Side-chain swaps in a minibinder against a Peptostreptococcus DUF2922 protein

The target is a DUF2922 domain-containing protein from Peptostreptococcus, possibly just one domain of it, and the binder is an 83-residue minibinder.

Target sequence: MTKEKYLVFYFKNEDKVQTSMTLHRVREDVSEANVKAVMDLMVEKKALIVKGKPIVEAVSARLVDTSIEAMDLIIE

Starting design: EEEDFEFEFENPEAVAELILEKVKSEGGEIVREVAREMREEGLPDSEVEEIVKAVESGDVKALAKSPGFKKFAKLFLSALVQA

In silico complex, binder last:
Amino acid sequence: MTKEKYLVFYFKNEDKVQTSMTLHRVREDVSEANVKAVMDLMVEKKALIVKGKPIVEAVSARLVDTSIEAMDLIIE
Amino acid sequence: EEEDFEFEFENPEAVAELILEKVKSEGGEIVREVAREMREEGLPDSEVEEIVKAVESGDVKALAKSPGFKKFAKLFLSALVQA
Repeated sequence: MTKEKYLVFYFKNEDKVQTSMTLHRVREDVSEANVKAVMDLMVEKKALIVKGKPIVEAVSARLVDTSIEAMDLIIE
Repeated sequence: EEEDFEFEFENPEAVAELILEKVKSEGGEIVREVAREMREEGLPDSEVEEIVKAVESGDVKALAKSPGFKKFAKLFLSALVQA
């Protein structure tokens, strides 16, 4: 069975206020190109509003492995 | 698995528009897969069916207001990054 991970998107609005969005049920075949494309599309569509202003910048994404409780953490 | 509330700042109608555009361009197979995943997580069939019907009708407001929309949207976006 494939381990499920989560992916955290980080965005900023025009006032540089940061927000995040978490996606669940992410498996190991995540593409950096697809991640960037999805984040860029969210900025284009103004999908998130932070402090009354839509996001304007895709800052970064983090892929997090939920198996870290095993004490030999898997770092991306 | 825990629920985070980062999604509170989203514009749900904009997300619904995004989803409907991707469904139109890529087809409905992602929607069926996400619907299956929603049922696996224990969401009622009525909530899943409401989402599917809103997508099939292309109704942005109905989709954005659906009780299961946040879960649907997150799973849909997750499927998009895993192409």

Nothing here has been measured: the structures are computed, and every statement about binding is a prediction.

The starting design meets the target in several places. In the binder's N-terminal loop, F7 rests on target M21, and N11 makes a backbone hydrogen bond with target A47. Binder helix 1 lies against a target helix, with L18 touching target L41, M42 and K45, and E21 forming a salt bridge to that lysine. From binder helix 2, E37, E40 and E41 gather around target R25 and R27. Binder helix 5 covers a hydrophobic patch, setting L77 on target M21 and L23, L80 on target V38, and V81 among target L7, V35 and V38.

Each trial applies one or more swaps to the working design, the best so far, and is compared with it. Residues belong to the binder unless marked as the target's.

Trial 1. E6N replaces an N-terminal loop glutamate that only grazes target T19 and S20. Predicted binding is essentially unchanged, so the starting design remains the working design. The shorter, neutral asparagine finds no lasting partner, which suggests that the charge here contributes little.

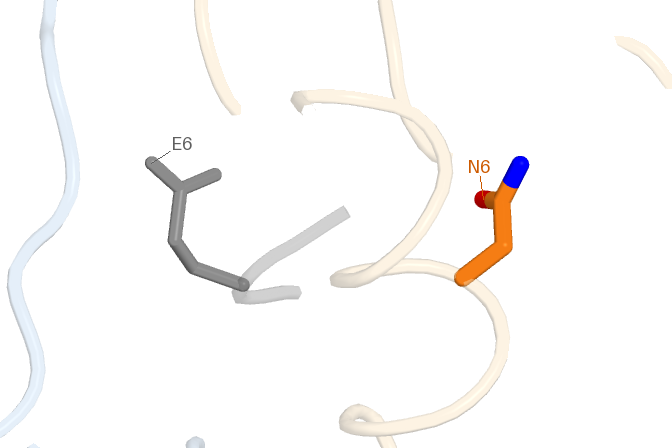
E6N, with the old binder laid onto the new pose and no target residue near enough to draw; close-ups show the old side chain in gray, the new in orange and target residues in blue. These views use one predicted model apiece and draw its polar contacts as dashes; the text follows the consensus of the predictions, so the two can differ.

Trial 2. E6Q removes the charge from the same glutamate, at the edge of target T19 and S20, while preserving its length. The calculation has no real preference, and the swap is set aside. Q6 just brushes target I49. With both amides tolerated, this side chain appears peripheral.

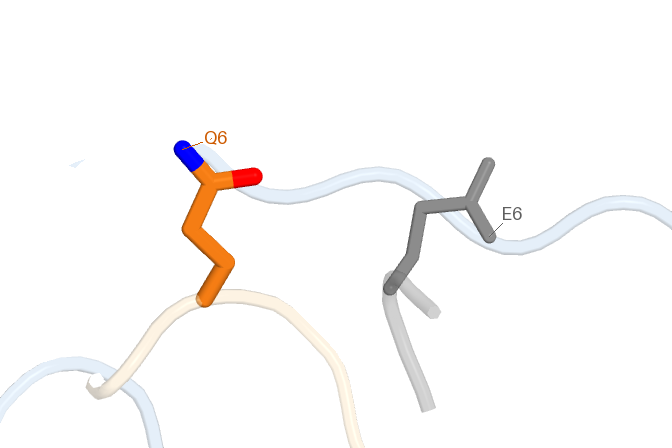
E6Q, with the old binder laid onto the new pose and no target residue within drawing range.

Trial 3. E2D+K74L shortens a loop residue with no lasting target contact and changes a helix 5 lysine that lies against target M21. The modelled interaction stays about level, and neither swap is kept. D2 remains unengaged, while L74 still touches target M21, plausibly because leucine can stand in for lysine's hydrocarbon stem. Nearby, V81 and Q82 reach target V30, but L75 leaves target R25.

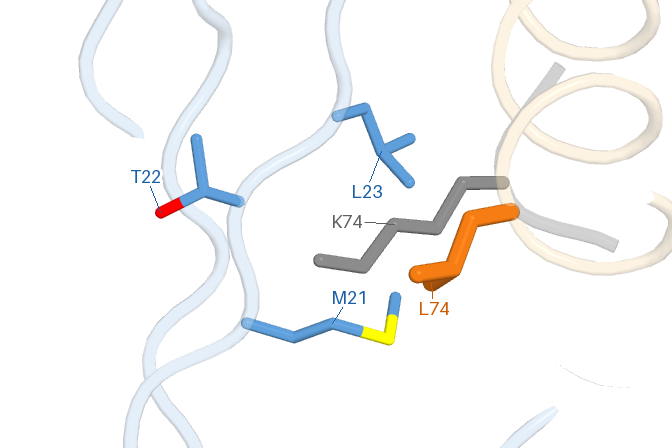
K74L beside target M21, T22 and L23.

Trial 4. L80E puts an acid in helix 5, where the leucine rests on target V38. The variant is predicted to bind more weakly and is dropped. E80 makes a hydrogen bond to target N34 through its backbone, but the contact with target V38 disappears, as does the packing of E37 on target R25. A charged group is probably a poor cover for a valine that was shielded by another nonpolar side chain.

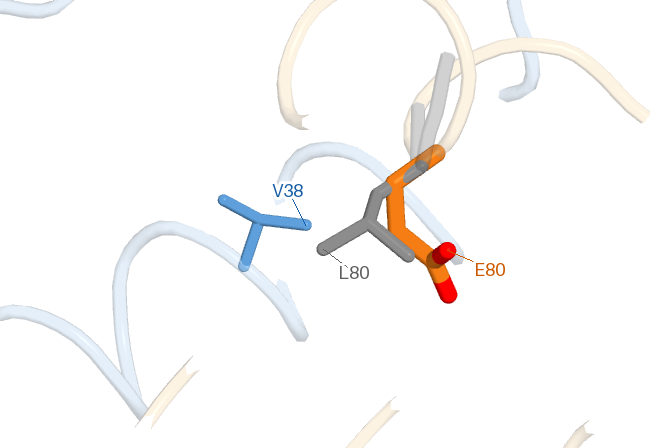
L80E next to target V38.

Trial 5. F9Q+E40P+V81N changes a loop phenylalanine that skims target L48 and I49, a helix 2 glutamate salt-bridged to target R25, and the valine nestled among target L7, V35 and V38. The calculation strongly disfavors this variant, and it is discarded. The complex cannot be placed reliably, so there are no new contacts to read. Proline removes a charge and can disrupt a helix, while asparagine brings a polar amide to a hydrophobic site. Either could be costly, but the trial cannot divide the blame among its swaps.

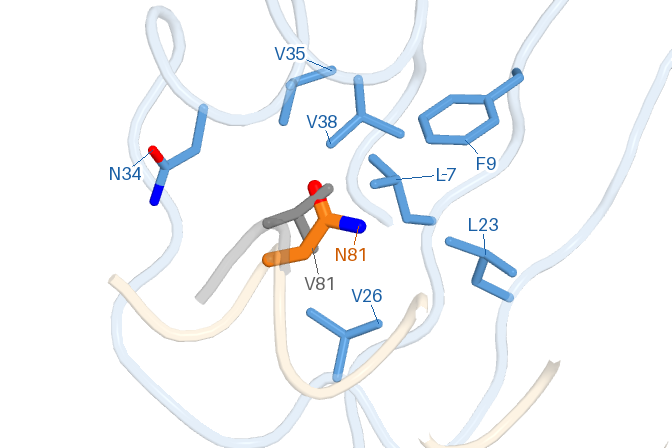
V81N with target L7, F9, L23, V26, N34, V35 and V38.

Trial 6. A14L+E37D+L80F enlarges the residues touching target K45 and V38, respectively A14 and L80, and shortens E37, which lies on target R25 and pairs with target R27. The modelled interaction gets weaker, so the working design stands. L14 and F80 keep their predecessors' partners, but D37, though still on target R25, loses the salt bridge. V15 also parts from target A47 and L18 from target M42, while F5 picks up contacts. The added bulk may push the helices out of position, although no swap is tested alone.

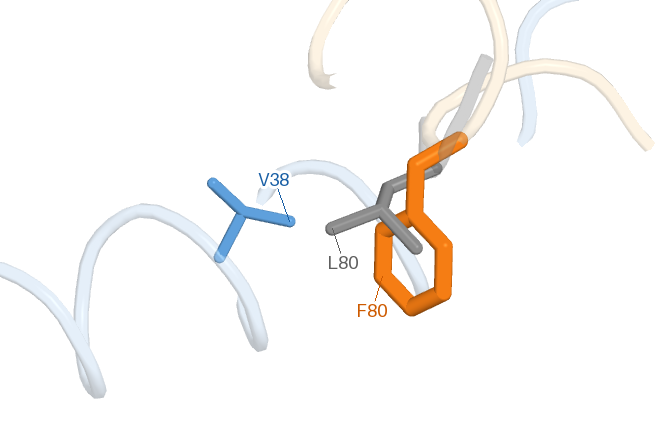
L80F against target V38.

Trial 7. E37M+A83P exchanges the glutamate at target R25 and R27 for methionine, and the terminal alanine, which scarcely reaches target N34, for proline. This pair is predicted to bind better and becomes the working design. M37 stays against target R25 without the salt bridge to target R27, and P83 settles on target D29 and V30. V81 also reaches target V30, and the backbone of Q82 hydrogen-bonds to target N34. Proline may steady the tail, and methionine can lie along an arginine's stem, but their separate contributions are unknown.

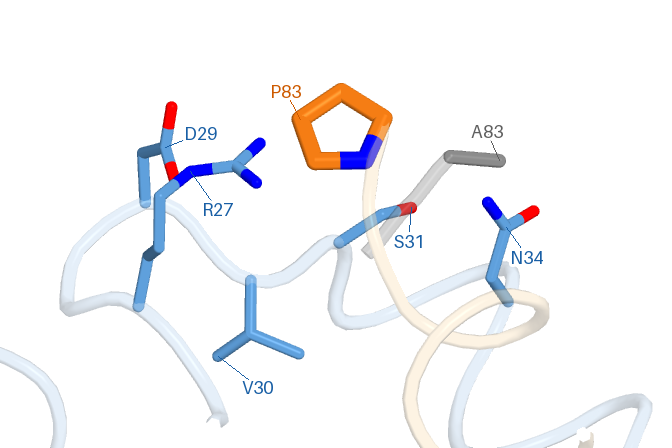
A83P with target R27, D29, V30, S31 and N34.

Trial 8. E1S+E13L+A14G replaces two glutamates that have no persistent target contact and trims the helix 1 alanine resting on target K45. The calculation favors the combination, and all three swaps are carried forward. S1 and L13 stay clear of the target, and G14 has only a faint contact with target K45. The contacts do not explain the gain; a less negative binder or a slight resettling of helix 1 are possibilities.

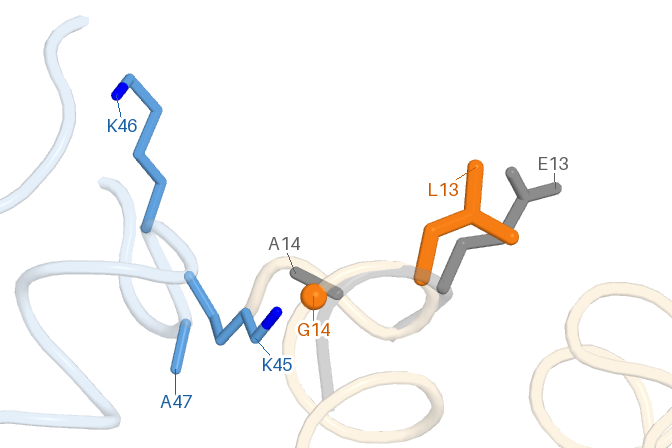
A14G and E13L near target K45, K46 and A47.

Trial 9. F9E+K24R alters the loop phenylalanine, now just grazing target L48, and a helix 1 lysine with no regular partner on the target. The variant is predicted to bind more tightly and takes over as the working design. Neither new residue holds a target contact. K74 rests on target M21 again, while E21 approaches the like-charged target E44, which would not normally help. The cause is unclear, but an aromatic ring at position 9 seems dispensable.

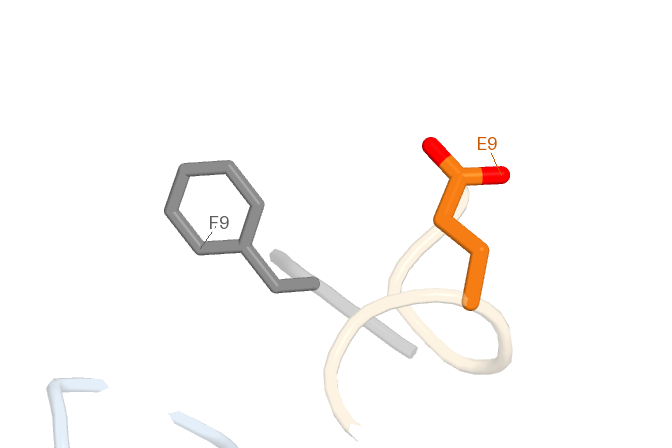
F9E, with the old binder laid onto the new pose and no target residue close enough to show.

Trial 10. Q82H changes a tail glutamine that touches and hydrogen-bonds to target R27, with its backbone bonded to target N34. Predicted binding holds about steady, and the glutamine stays. H82 spreads over target V26, R27, D29 and V30, bonds to the backbone of target R27 and keeps the link to target N34. Either polar side chain seems to serve, and touching more residues brings no clear benefit.

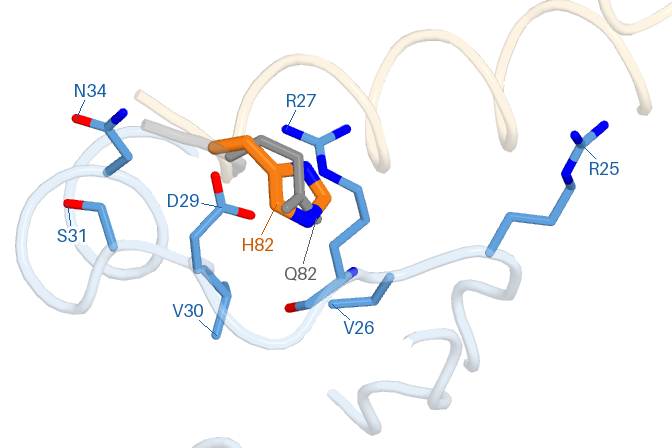
Q82H with target R25, V26, R27, D29, V30, S31 and N34.

Trial 11. N11Q+V34A lengthens the loop asparagine, which hydrogen-bonds to the backbone of target K46 and touches target K46 and I49, and shrinks a helix 2 valine with no lasting target contact. The pair is disfavored by the calculation and is not kept. Neither new residue engages the target. F5 gains contacts, but the hydrogen bonds from K74 to target T22 and from Q82 to target R27 vanish. An extra methylene may carry the amide past its partner, though V34A could also affect the binder's fold.

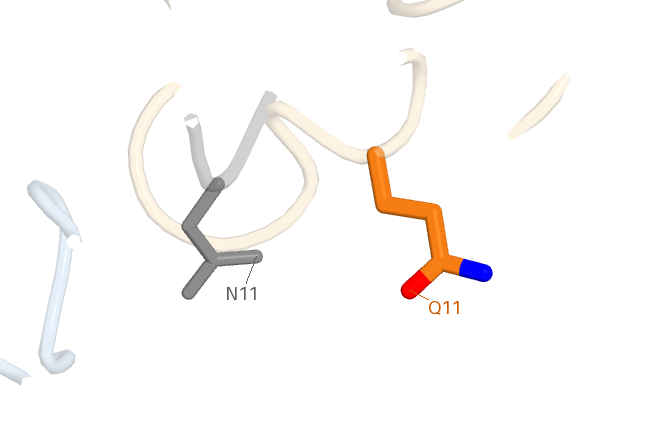
N11Q, with the old binder laid onto the new pose and no target residue near enough to appear.

Trial 12. E10Q+N11Q combines the same change to the asparagine at target K46 and I49 with neutralizing E10, which lies on target I49. The result is predicted to bind worse, leaving the working design as it is. Q10 loses its contact, Q11 only skims target A47 and I49, and K22 leaves target L41. Both variants containing N11Q lose the bond to target K46 and fare worse, which points to asparagine's shorter reach as useful without isolating it.

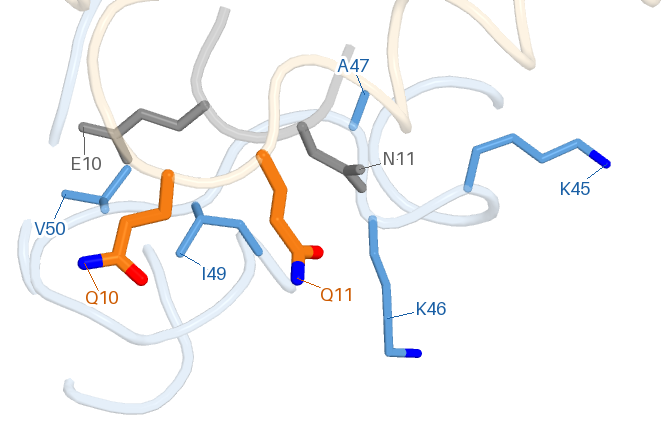
N11Q and E10Q near target K45, K46, A47, I49 and V50.

Trial 13. L77I+L80M+V81R changes the hydrophobic face of helix 5, where L77 covers target M21 and L23, L80 covers target V38, and V81 sits among target L7, V30, V35 and V38. The modelled interaction gets much weaker, and the swaps are abandoned. No dependable arrangement of the complex emerges. A long, charged arginine in the valine's nonpolar pocket is the likeliest cause, in keeping with the V81N variant, although both came with other swaps.

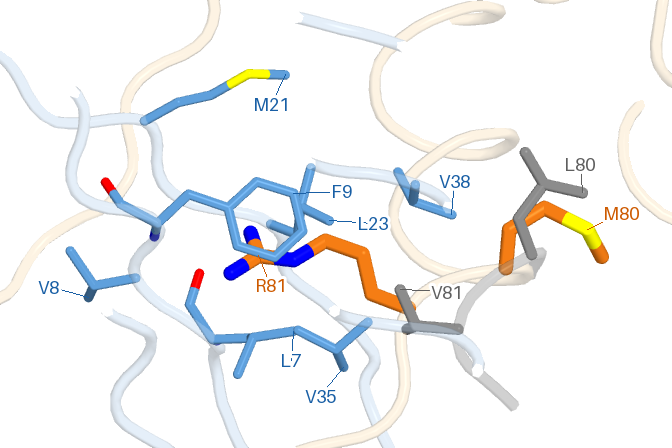
V81R and L80M, with the variant laid onto the earlier design's pose, beside target L7, V8, F9, M21, L23, V35 and V38.

Trial 14. E8M+M37D+K74D replaces a loop glutamate touching target M21 and L48, the methionine on target R25, and the lysine that rests on target M21 and bonds to the backbone of target T22. The calculation rates the variant about equal, so nothing is carried forward. M8 lies on target T19, D37 disengages, and D74 only brushes target T22, L23 and H24. The salt bridge from E40 to target R25 also goes, while F7 reaches target K51. Either the lost contacts matter little or the swaps offset one another.

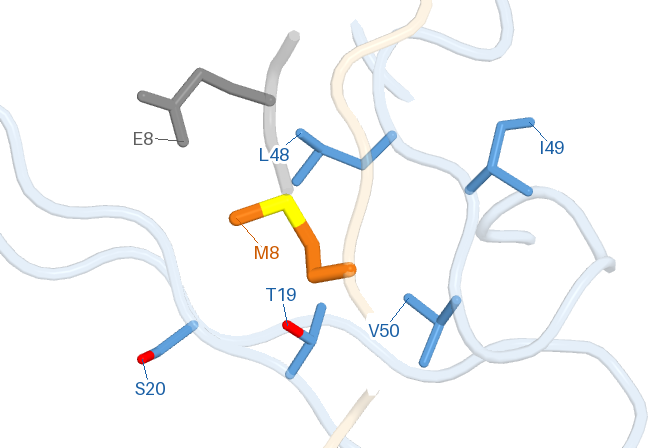
E8M, with the old binder laid onto the new pose, near target T19, S20, L48, I49 and V50.

Trial 15. S66A removes the hydroxyl from a loop serine that has no sustained contact with the target. Predicted binding hardly moves, and the serine is retained. A66 likewise stays out of the interface. K74 loses its hydrogen bond to target T22, apparently at little cost.

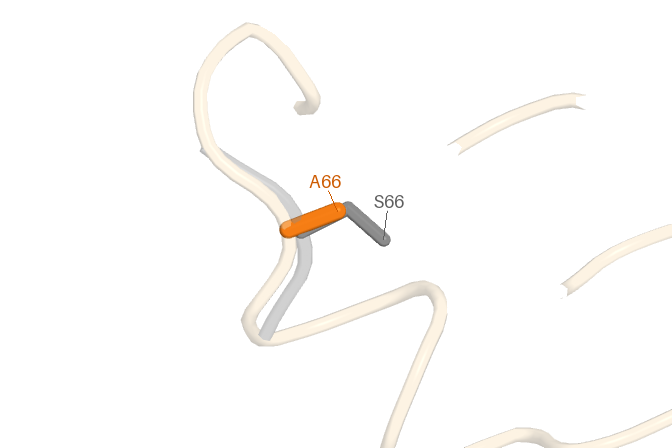
S66A, with no target residue close enough to draw.

Trial 16. E8H places an imidazole ring where the glutamate touches target M21 and L48. The swap is favored by the calculation and joins the working design. H8 keeps those partners, also lies against target T19, and hydrogen-bonds to that threonine and to the backbone of target S20. Alongside it, F5 reaches target Y10 and Q18, and E6 pairs backbone to backbone with target Q18, while K74 loses its bond to target T22. Histidine probably suits this mixed surface because it offers both a flat face for packing and nitrogens for hydrogen bonding.

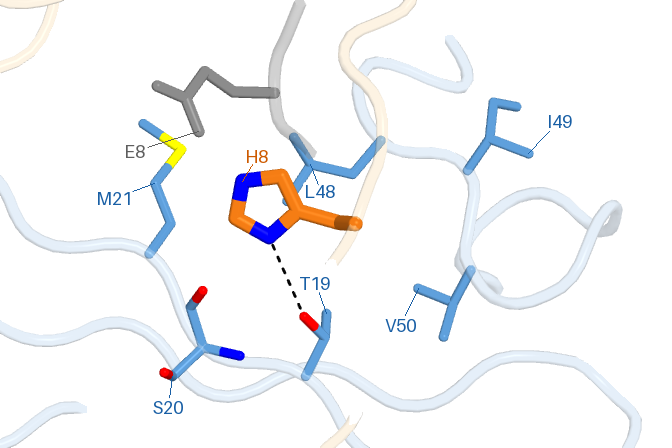
E8H with target T19, S20, M21, L48, I49 and V50.

The best design overall carries E1S+E8H+F9E+E13L+A14G+K24R+E37M+A83P. It is predicted to bind far better than the starting design, and its interface is modelled with confidence.

Final design: SEEDFEFHEENPLGVAELILEKVRSEGGEIVREVARMMREEGLPDSEVEEIVKAVESGDVKALAKSPGFKKFAKLFLSALVQP

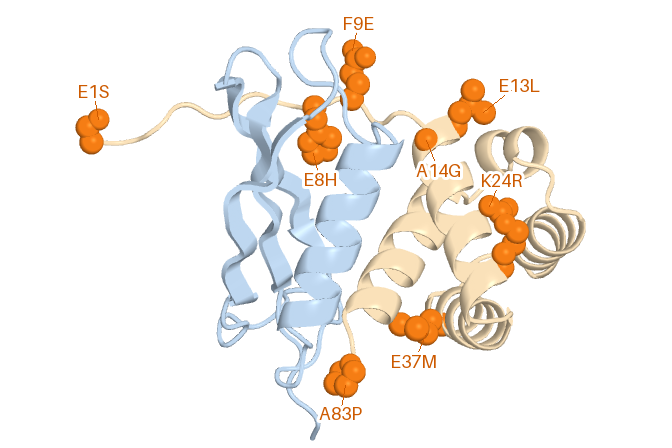
The whole final complex, with the target in pale blue, the binder in pale orange and the side chains that differ from the start as orange spheres.

Against this target, the predictions favor a hydrophobic face on binder helix 5: leucine at 77 over target L23, leucine at 80 over target V38, and a compact valine at 81 among target L7, V26, V30, V35 and V38. A charge at 80 is disfavored on its own, and the variants with a polar or charged residue at 81 fare worst. In the N-terminal loop, the calculation prefers histidine at 8, against target T19, S20, M21 and L48, and appears to prefer asparagine to glutamine at 11, beside target K46 and A47. H8 is the only gain traced to a single swap.

The favored designs also keep V15 and L18 against target A47, L41 and M42, with the acidic E21 facing target K45 and E40 and E41 facing target R25, though none of these is tested alone. Glycine at 14, methionine at 37 and proline at 83 belong to favored combinations, whereas added bulk at 14 and 80 and proline at 40 appear only in disfavored ones. Positions 6, 66, 74 and 82 tolerate the swaps tried. Above all, the predictions favor keeping the nonpolar patch covered with side chains that fit it, and matching the target's neighboring strand and loops with well-placed hydrogen bonds.